Nanobody design against a Rhodobacterales bS18 acetyltransferase

A loop tryptophan is the landmark of this site, offering a broad aromatic surface near a strand studded with glutamates. It belongs to the target, [ribosomal protein bS18]-alanine N-acetyltransferase from Rhodobacterales, shown here as what may be a single domain. All structures and effects below come from a structural model, so they are plausible predictions that no experiment has checked.

The target sequence is: MKPEKLANIHAAAFPKGRSWSTAEFRKMQDNPYTYLTTEEHGFAIWRSIANEAELLTIAVHPSQQNRGFGNSLMQNWMAQAAETANTAFLEVATNNASACKLYEKFGFLTVSLRKNYYAIEKGFIHAKLMRARLPFTHIQRAQ

The starting binder, a 113-residue nanobody, is: QVQLVESGGGLVQPGRSLRLSCAASGYPIEFFSMAWYRQAPGKQRELVASISFLGRTSYADSVKGRFTISRDNGKNTVYLQMNSLKPEDTAVYYCNVRNYDYWGQGTQVTVSS

The two are predicted to dock like this:
């Protein structure tokens, strides 16, 4: 998937959030520690170092959301990351309920609250750090 | 193998400036998100500033407009320019690879008349 298409999907998926530019996606593709996992209508970008994998961003085009592409992306990037890492982690804004629900479905648990992580004009947005074991197994969902 | 060494702290009067440096070894910082944290006596460690692997910066409200995070990839070094220092900026300042357990030893900044 070319940087222009990545940028278009990302901008569509984050209409009020901060999306990445084409130049930023091109710079990310030159980063030797990052990996791109793609689907027909979405992608995940993740990083692997020192037995840990970090999900940096995940996006599905809004016209194709709720069709299982988010689940498929999660399954695929986590399976690829499990080849070299035993732990996955990510950072998510506490007010992003749909993303948090997706991550919890794949075994991510909150391990730290980053209070007042983003300063804004009328206050702060908190973030949380979440971790999951790799590989992900369906046994975790029964719990 | 990953080492972060902070420097540039000291005792300064209110209103003055300091520049902190964080020299990294063992991996190239240009590909990672870097952050400055601080911890005052008796308080929790708090995020001060960050620079993402894409070059985007963010700041705590208490330092916005006064502090600037930057990096020099050629020197593998992250900086915190601290202007208009106040007594409440007194703390140990730590450099960190964001969301990783890679920390420096810290450098003391004391703002007092």
């Amino acid at each position: 998937m070319k940087p222009e298409k990545l940028a278009n999907i990302h901008a569509a998926a984050f209409p009020k959030g901060r999306s990445w530019s084409t130049a930023e996606f091109r710079k990310m593709q030159d980063n030797p520690y990052t990996y791109l996992t793609t689907e027909e209508h979405g992608f995940a970008i993740w990083r692997s170092i020192a037995n840990e994998a970090e999900l940096l961003t995940i996006a599905v085009h809004p016209s194709q959301q709720n069709r299982g592409f988010g689940n498929s992306l999660m399954q695929n990037w986590m399976a690829q990351a499990a080849e070299t890492a035993n732990t996955a982690f990510l950072e998510v804004a506490t007010n992003n309920a749909s993303a948090c629900k997706l991550y919890e479905k794949f075994g991510f648990l909150t391990v730290s609250l980053r209070k007042n992580y983003y300063a804004i004009e009328k206050g702060f947005i908190h973030a949380k750090l979440m971790r999951a074991r790799l590989p992900f197994t369906h046994i975790q969902r029964a719990q | 193998q990953v080492q972060l060494v902070e420097s540039g702290g000291g005792l300064v009067q209110p209103g003055r400036s300091l520049r902190l440096s964080c020299a990294a070894s063992g991996y190239p910082i240009e590909f990672f998100s870097m952050a400055w944290y601080r911890q005052a006596p008796g308080k929790q460690r708090e995020l001060v500033a960050s620079i993402s692997f894409l070059g985007r910066t963010s700041y705590a409200d208490s330092v916005k407009g006064r502090f600037t995070i930057s990096r020099d990839n050629g020197k593998n070094t992250v900086y915190l320019q601290m202007n208009s220092l106040k007594p409440e900026d007194t703390a140990v300042y730590y450099c960190n690879v964001r969301n990783y357990d890679y920390w420096g030893q810290g450098t003391q900044v004391t703002v007092s008349s």

Numbering runs sequentially along each chain, not by an antibody scheme. At the outset, the binder's CDR1 lies against target Asn31, Tyr33 and Ile49. CDR2 covers target Trp20 and pairs its Arg56 with target Glu24, while CDR3 reaches target Phe89, Glu91 and Tyr117. Every swap is in the binder, and each mutant is built on and compared with the current lead, initially this design.

In silico, R98T should leave affinity for the target about the same. Arg98 in CDR3 forms a salt bridge with target Glu91 and both hydrogen-bonds to and packs against target Tyr117, whereas threonine only grazes Tyr117. The salt bridge seems to contribute little net benefit, and the swap is not kept.

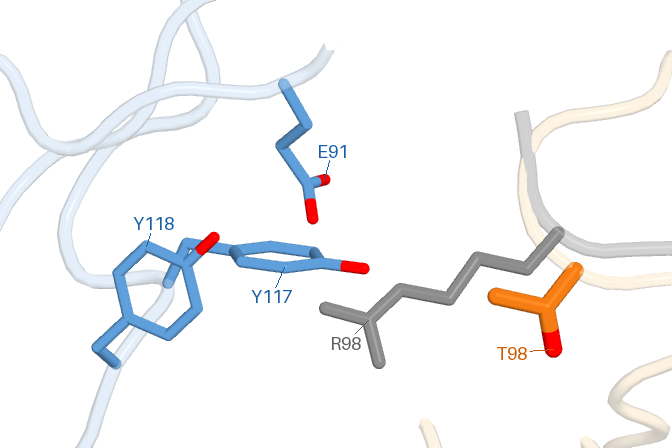
R98T is shown with target Glu91, Tyr117 and Tyr118; in close-ups the old side chain is gray, the new one orange and the target's residues blue. The close-ups each come from a single predicted structure, whose polar contacts are dashed; the text counts only contacts that most of the models share.

Given F32Y, L54E and N99M together, the model expects greatly diminished binding. Before the swaps, binder Phe32 rests on target Tyr33 and Ile49, Leu54 on target Trp20 and Glu24, and Asn99 hydrogen-bonds to target Glu91 and Arg114. The mutant finds no reliable pose. A carboxylate beside Glu24 could be repelled, but no single swap can be blamed.

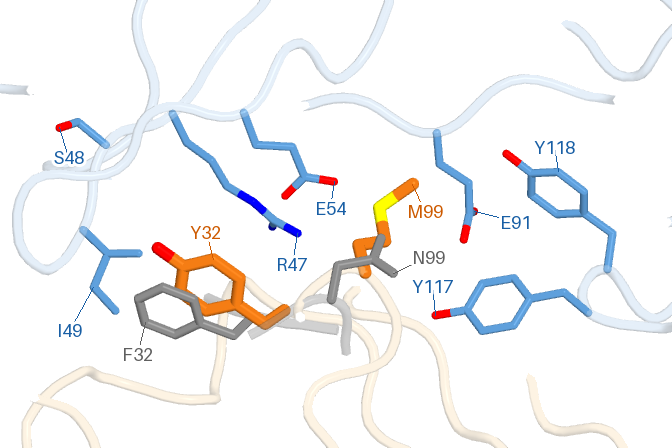
N99M and F32Y are shown with target Arg47, Ile49, Glu54, Glu91 and Tyr117.

The F32A mutant is predicted to bind less strongly than the current lead. The CDR1 ring that covers target Tyr33 and Ile49 shrinks to a methyl group that just brushes target Arg47. Lost nonpolar packing is the likely cost, and Phe32 stays.

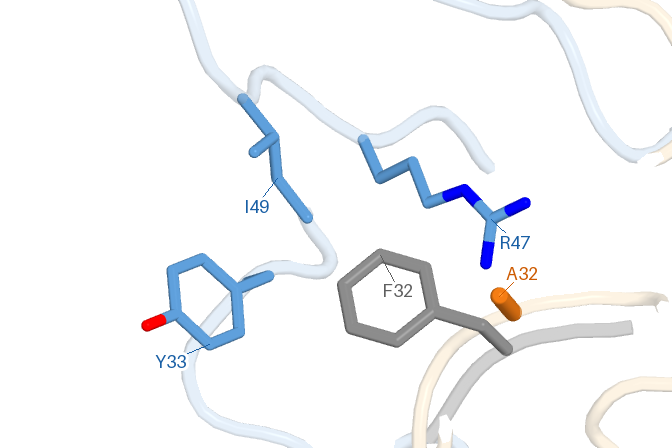
F32A is shown with target Tyr33, Arg47 and Ile49.

In the presence of F31Q, R98T and Y100R, predicted binding appears enhanced, and this mutant becomes the current lead. In CDR3, Tyr100 lay against target Ile49 and Phe89; Arg100 keeps Phe89 and forms salt bridges with target Glu52 and Glu54, despite the like charge of target Arg47 nearby. Both Arg100 and Thr98 make backbone hydrogen bonds to target Arg114. In CDR1, Gln31 hydrogen-bonds to target Asn31, retains Tyr33 and trades Pro32 for Ile49.

The pose also shifts, bringing binder Phe53 and Leu54 onto target Met28 and moving Asn99 from its hydrogen bonds with target Glu91 and Arg114 toward Glu54. Charge pairing is an attractive explanation, but the credit belongs to the set.

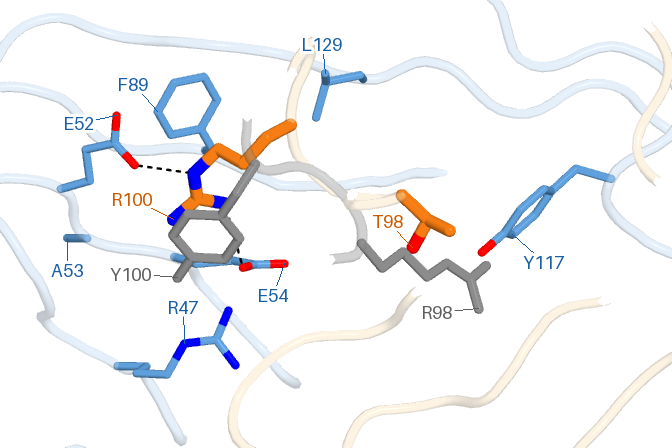
Y100R and R98T are shown with target Arg47, Glu52, Glu54, Phe89 and Tyr117.

Y27R versus the current lead gives a large predicted advantage to the lead. In the shifted pose, Tyr27 of CDR1 packs against target Ile49 and Ala50 and hydrogen-bonds to target Glu52. With arginine, the model cannot place the binder confidently. A nearby acid is apparently not enough to justify replacing the ring with a flexible cation.

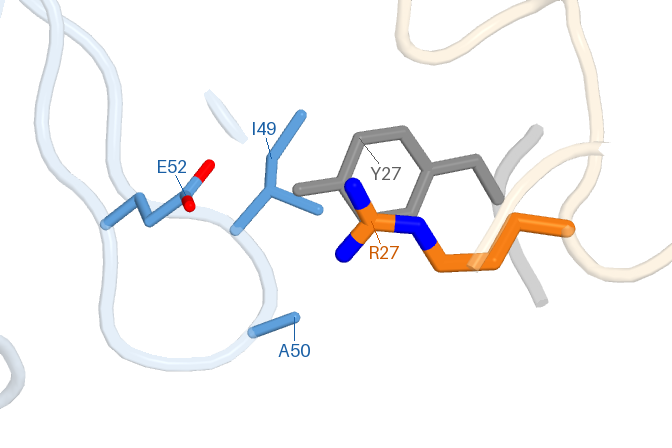
Y27R is shown with target Ile49, Ala50 and Glu52.

In silico, F32L should lower affinity sharply. Binder Phe32 now lies against target Arg47 and Ile49, and leucine yields no dependable pose. Since alanine also fared poorly, the position probably needs the flat aromatic ring, with hydrophobicity alone being insufficient.

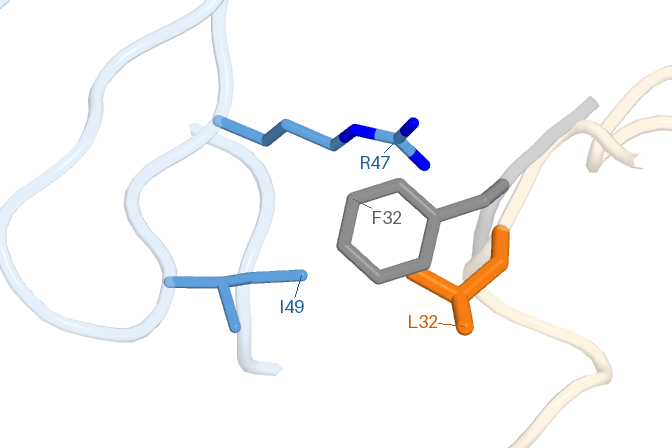
F32L is shown with target Arg47 and Ile49.

Given F53W, the model expects much weaker binding. Phe53 in CDR2 sits among target Trp20, Met28 and Leu56, and tryptophan keeps all of these while adding target Thr34. The contacts do not explain the loss, though the larger ring may fit this hydrophobic patch awkwardly.

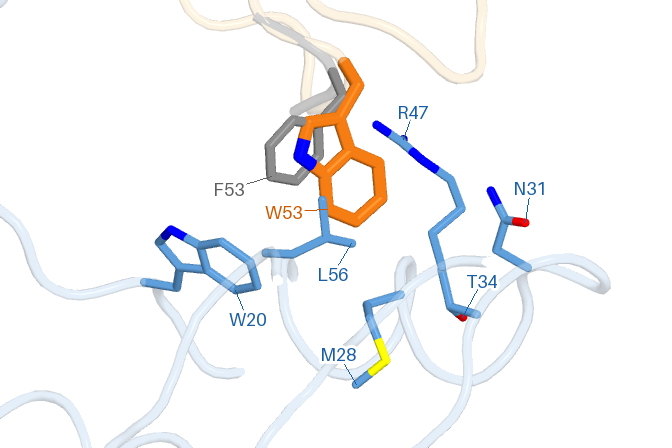
F53W is shown with target Trp20, Met28, Thr34 and Leu56.

The N99T mutant is predicted to bind more strongly than the current lead and replaces it. Like asparagine, Thr99 in CDR3 hydrogen-bonds to target Glu54 and packs against Glu54 and Glu91. Elsewhere, binder Pro28 picks up target Ile49 while Tyr27 leaves Ile49 and Ala50. The unchanged local contacts do not account for the gain; perhaps the branched side chain steadies the loop.

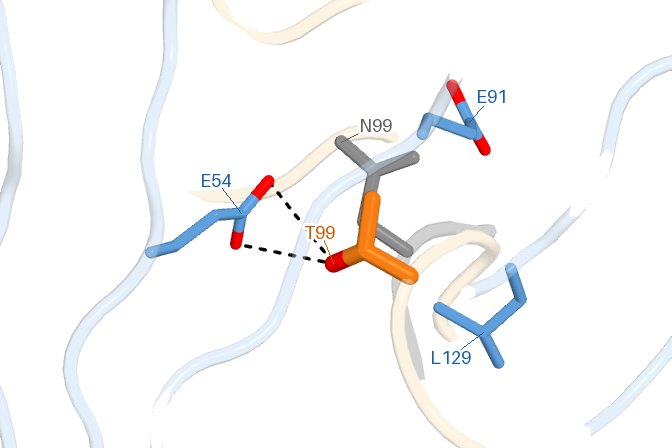
N99T is shown with target Glu54, Glu91 and Leu129.

In the presence of Q31F, T98R and R100F, predicted binding appears greatly diminished. Binder Arg98 regains its salt bridge with target Glu91, but Phe100 cannot pair with the charges of target Glu52 and Glu54, and Phe31 loses the hydrogen bonds to target Asn31 and Arg47. Binder Tyr27 also lets go of Glu52. This near reversal of the earlier triple swap supports that set without ranking its members.

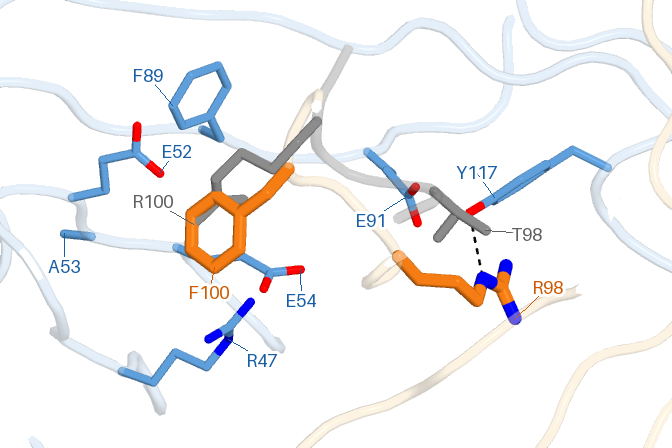
R100F and T98R are shown with target Arg47, Glu52, Glu54, Phe89, Glu91 and Tyr117.

Comparing F32E, F53N and L54P together with the current lead, the prediction heavily favors the lead. The swaps remove the binder's ring from target Arg47 and Ile49 and strip CDR2 of its cover for target Trp20 and Met28. No convincing pose remains, plausibly because so much nonpolar packing goes at once.

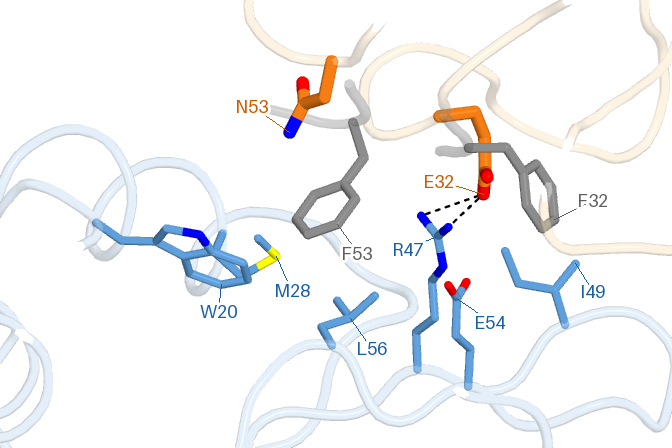
F53N and F32E are shown with target Trp20, Met28, Arg47, Ile49 and Leu56.

In silico, Q31N, L54F and N96D together should reduce affinity severely. They shorten the CDR1 side chain that bonds to target Asn31, enlarge the CDR2 residue on target Trp20, and put an acid at a CDR3 position that only skims target Arg114. The model settles on no pose, leaving their separate effects unclear.

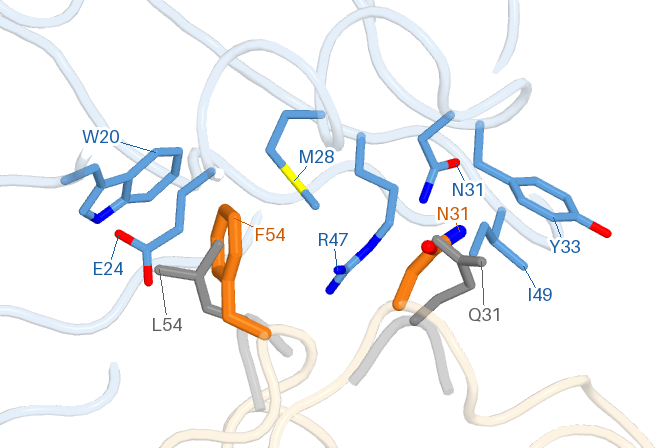
L54F and Q31N, laid onto the earlier design's pose, are shown with target Trp20, Glu24, Met28, Asn31 and Tyr33.

Given L54F alone, the model expects diminished binding. Phenylalanine touches the same target residues as leucine, Trp20, Glu24 and Met28, so the contacts offer no explanation, although leucine's shape may fit better. The loss is milder than in the preceding mutant, suggesting that Q31N, N96D or both add harm there.

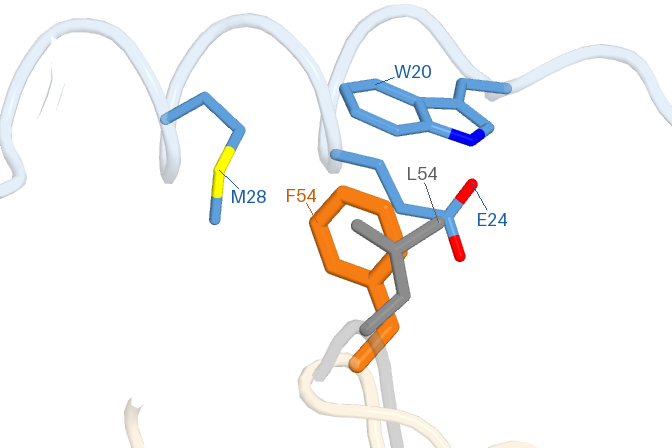
L54F is shown with target Trp20, Glu24 and Met28.

The mutant carrying Q31F, R56Y and R100Y is predicted to bind far less strongly than the current lead, and it has no trustworthy pose. Binder Arg56 normally pairs with target Glu24 and bonds to the backbone of target Ser19, while Arg100 pairs with target Glu52 and Glu54. Losing both charges along with Gln31 probably removes too much polar anchoring, though the shares are unknown.

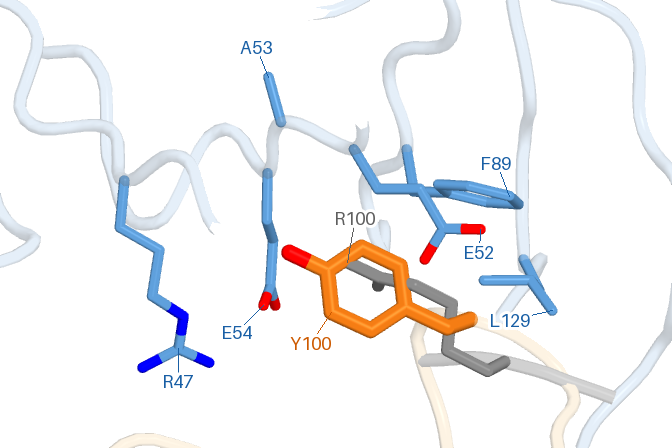
R100Y is shown with target Arg47, Glu52, Glu54 and Phe89.

In the presence of T99L, predicted binding appears reduced. Leucine adds contact with target Leu129 but cannot hydrogen-bond to target Glu54. Binder Tyr27 and Thr98 also lose their bonds to target Glu52 and Glu91, respectively. A small polar group seems better suited to this acidic spot.

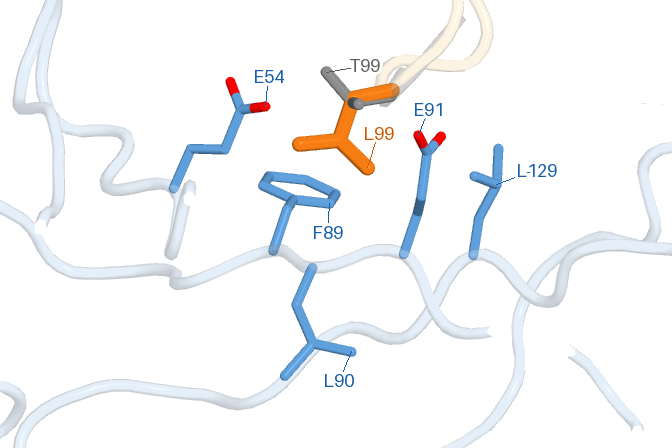
T99L is shown with target Glu54, Phe89, Glu91 and Leu129.

Setting F32L, S58R and T99E against the current lead gives the lead a wide predicted margin. Arg58 in CDR2 reaches the backbone of target Asn116 and Tyr117 and the ring of Phe124, where serine only grazed Ala119. However, binder Leu32 scarcely meets target Arg47, and Glu99 puts a like charge beside target Glu54. F32L is already costly alone, so the value of S58R remains open.

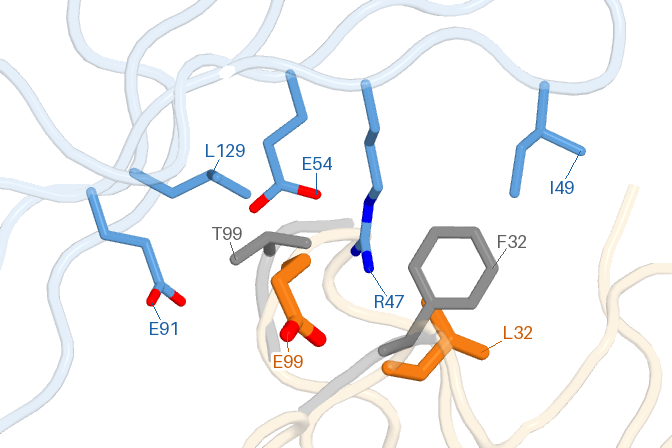
T99E and F32L are shown with target Arg47, Ile49, Glu54 and Glu91.

In silico, Y102G should leave affinity essentially unchanged. Tyr102 in CDR3 hydrogen-bonds to target Glu52, while glycine makes no lasting contact. That bond looks dispensable, but the swap brings no gain and is not kept.

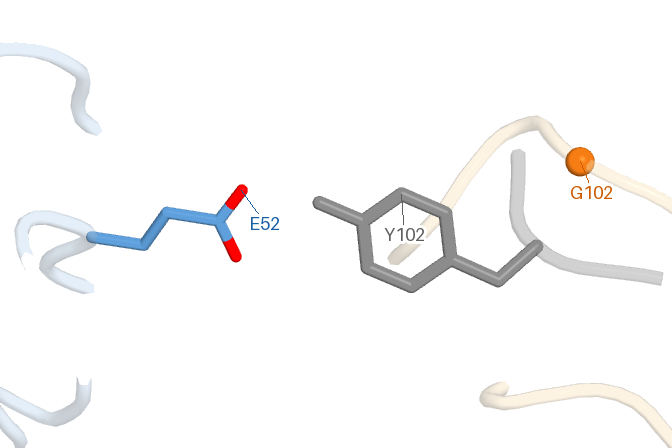
Y102G is shown with target Glu52.

Given Y102R, the model expects improved binding, and the mutant becomes the current lead. Arginine also gives up the bond to target Glu52 and holds no steady contact, so direct interactions do not explain the gain. Longer-range attraction to the target's glutamates, which glycine cannot supply, is one possibility.

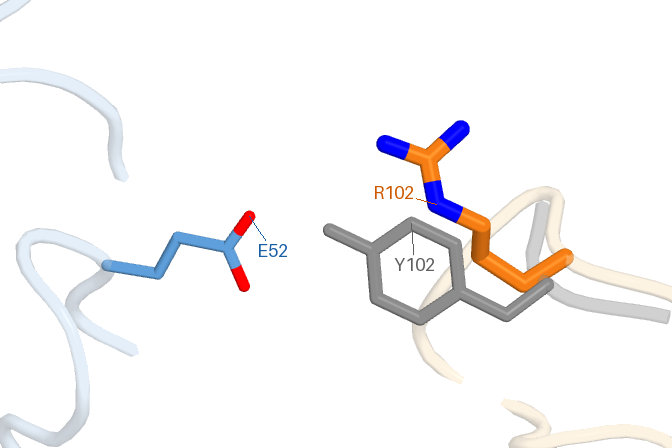
Y102R is shown with target Glu52.

The R100F mutant is predicted to bind less strongly than the current lead. Phenylalanine preserves packing on target Glu52 and Phe89 but forfeits the salt bridges with Glu52 and Glu54. Binder Tyr27 loses its bond to Glu52, and a new salt bridge between binder Asp101 and target Arg114 does not compensate. This isolated swap suggests that the charge of Arg100 matters, and the arginine stays.

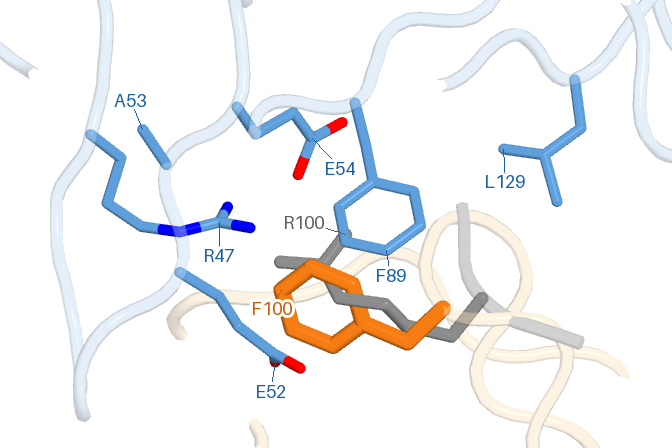
R100F is shown with target Arg47, Glu52, Glu54 and Phe89.

The best design overall carries F31Q, R98T, N99T, Y100R and Y102R. It has a confidently modelled interface and is predicted to bind far better than the starting nanobody.

Its sequence is: QVQLVESGGGLVQPGRSLRLSCAASGYPIEQFSMAWYRQAPGKQRELVASISFLGRTSYADSVKGRFTISRDNGKNTVYLQMNSLKPEDTAVYYCNVTTRDRWGQGTQVTVSS

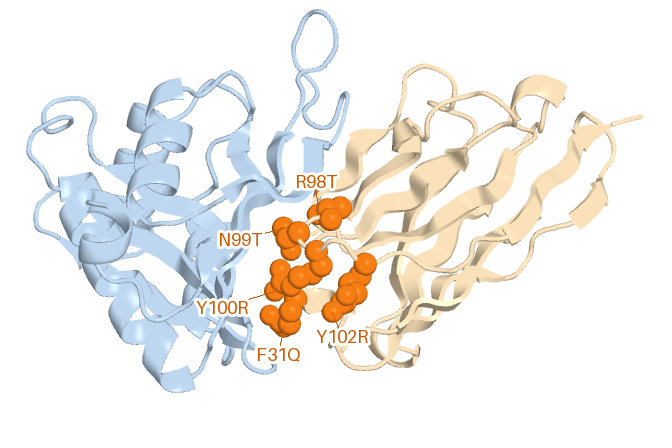
The final complex is shown with the target in pale blue, the binder in pale orange and side chains that differ from the start as orange spheres.

For this target, the predictions favor positive and small polar side chains in CDR3. Binder Arg100 pairs with target Glu52 and Glu54, Thr99 hydrogen-bonds to Glu54, and Arg102 helps without a steady contact. Thr98 bonds to target Glu91 and Tyr117, though it shows no benefit when introduced alone. In CDR1, the predictions favor Tyr27 at target Glu52 and Phe32 against target Arg47 and Ile49, with Gln31 at target Asn31 supported only in combination. In CDR2, they favor Phe53 and Leu54 over target Trp20 and Met28, with Arg56 retained beside target Glu24 but never tested alone.

The predictions discourage larger rings at binder positions 53 and 54, smaller aliphatic residues at 32, arginine at 27, leucine at 99 and an uncharged ring at 100. Acids facing the target's glutamates also look unpromising, though they appear only alongside other swaps.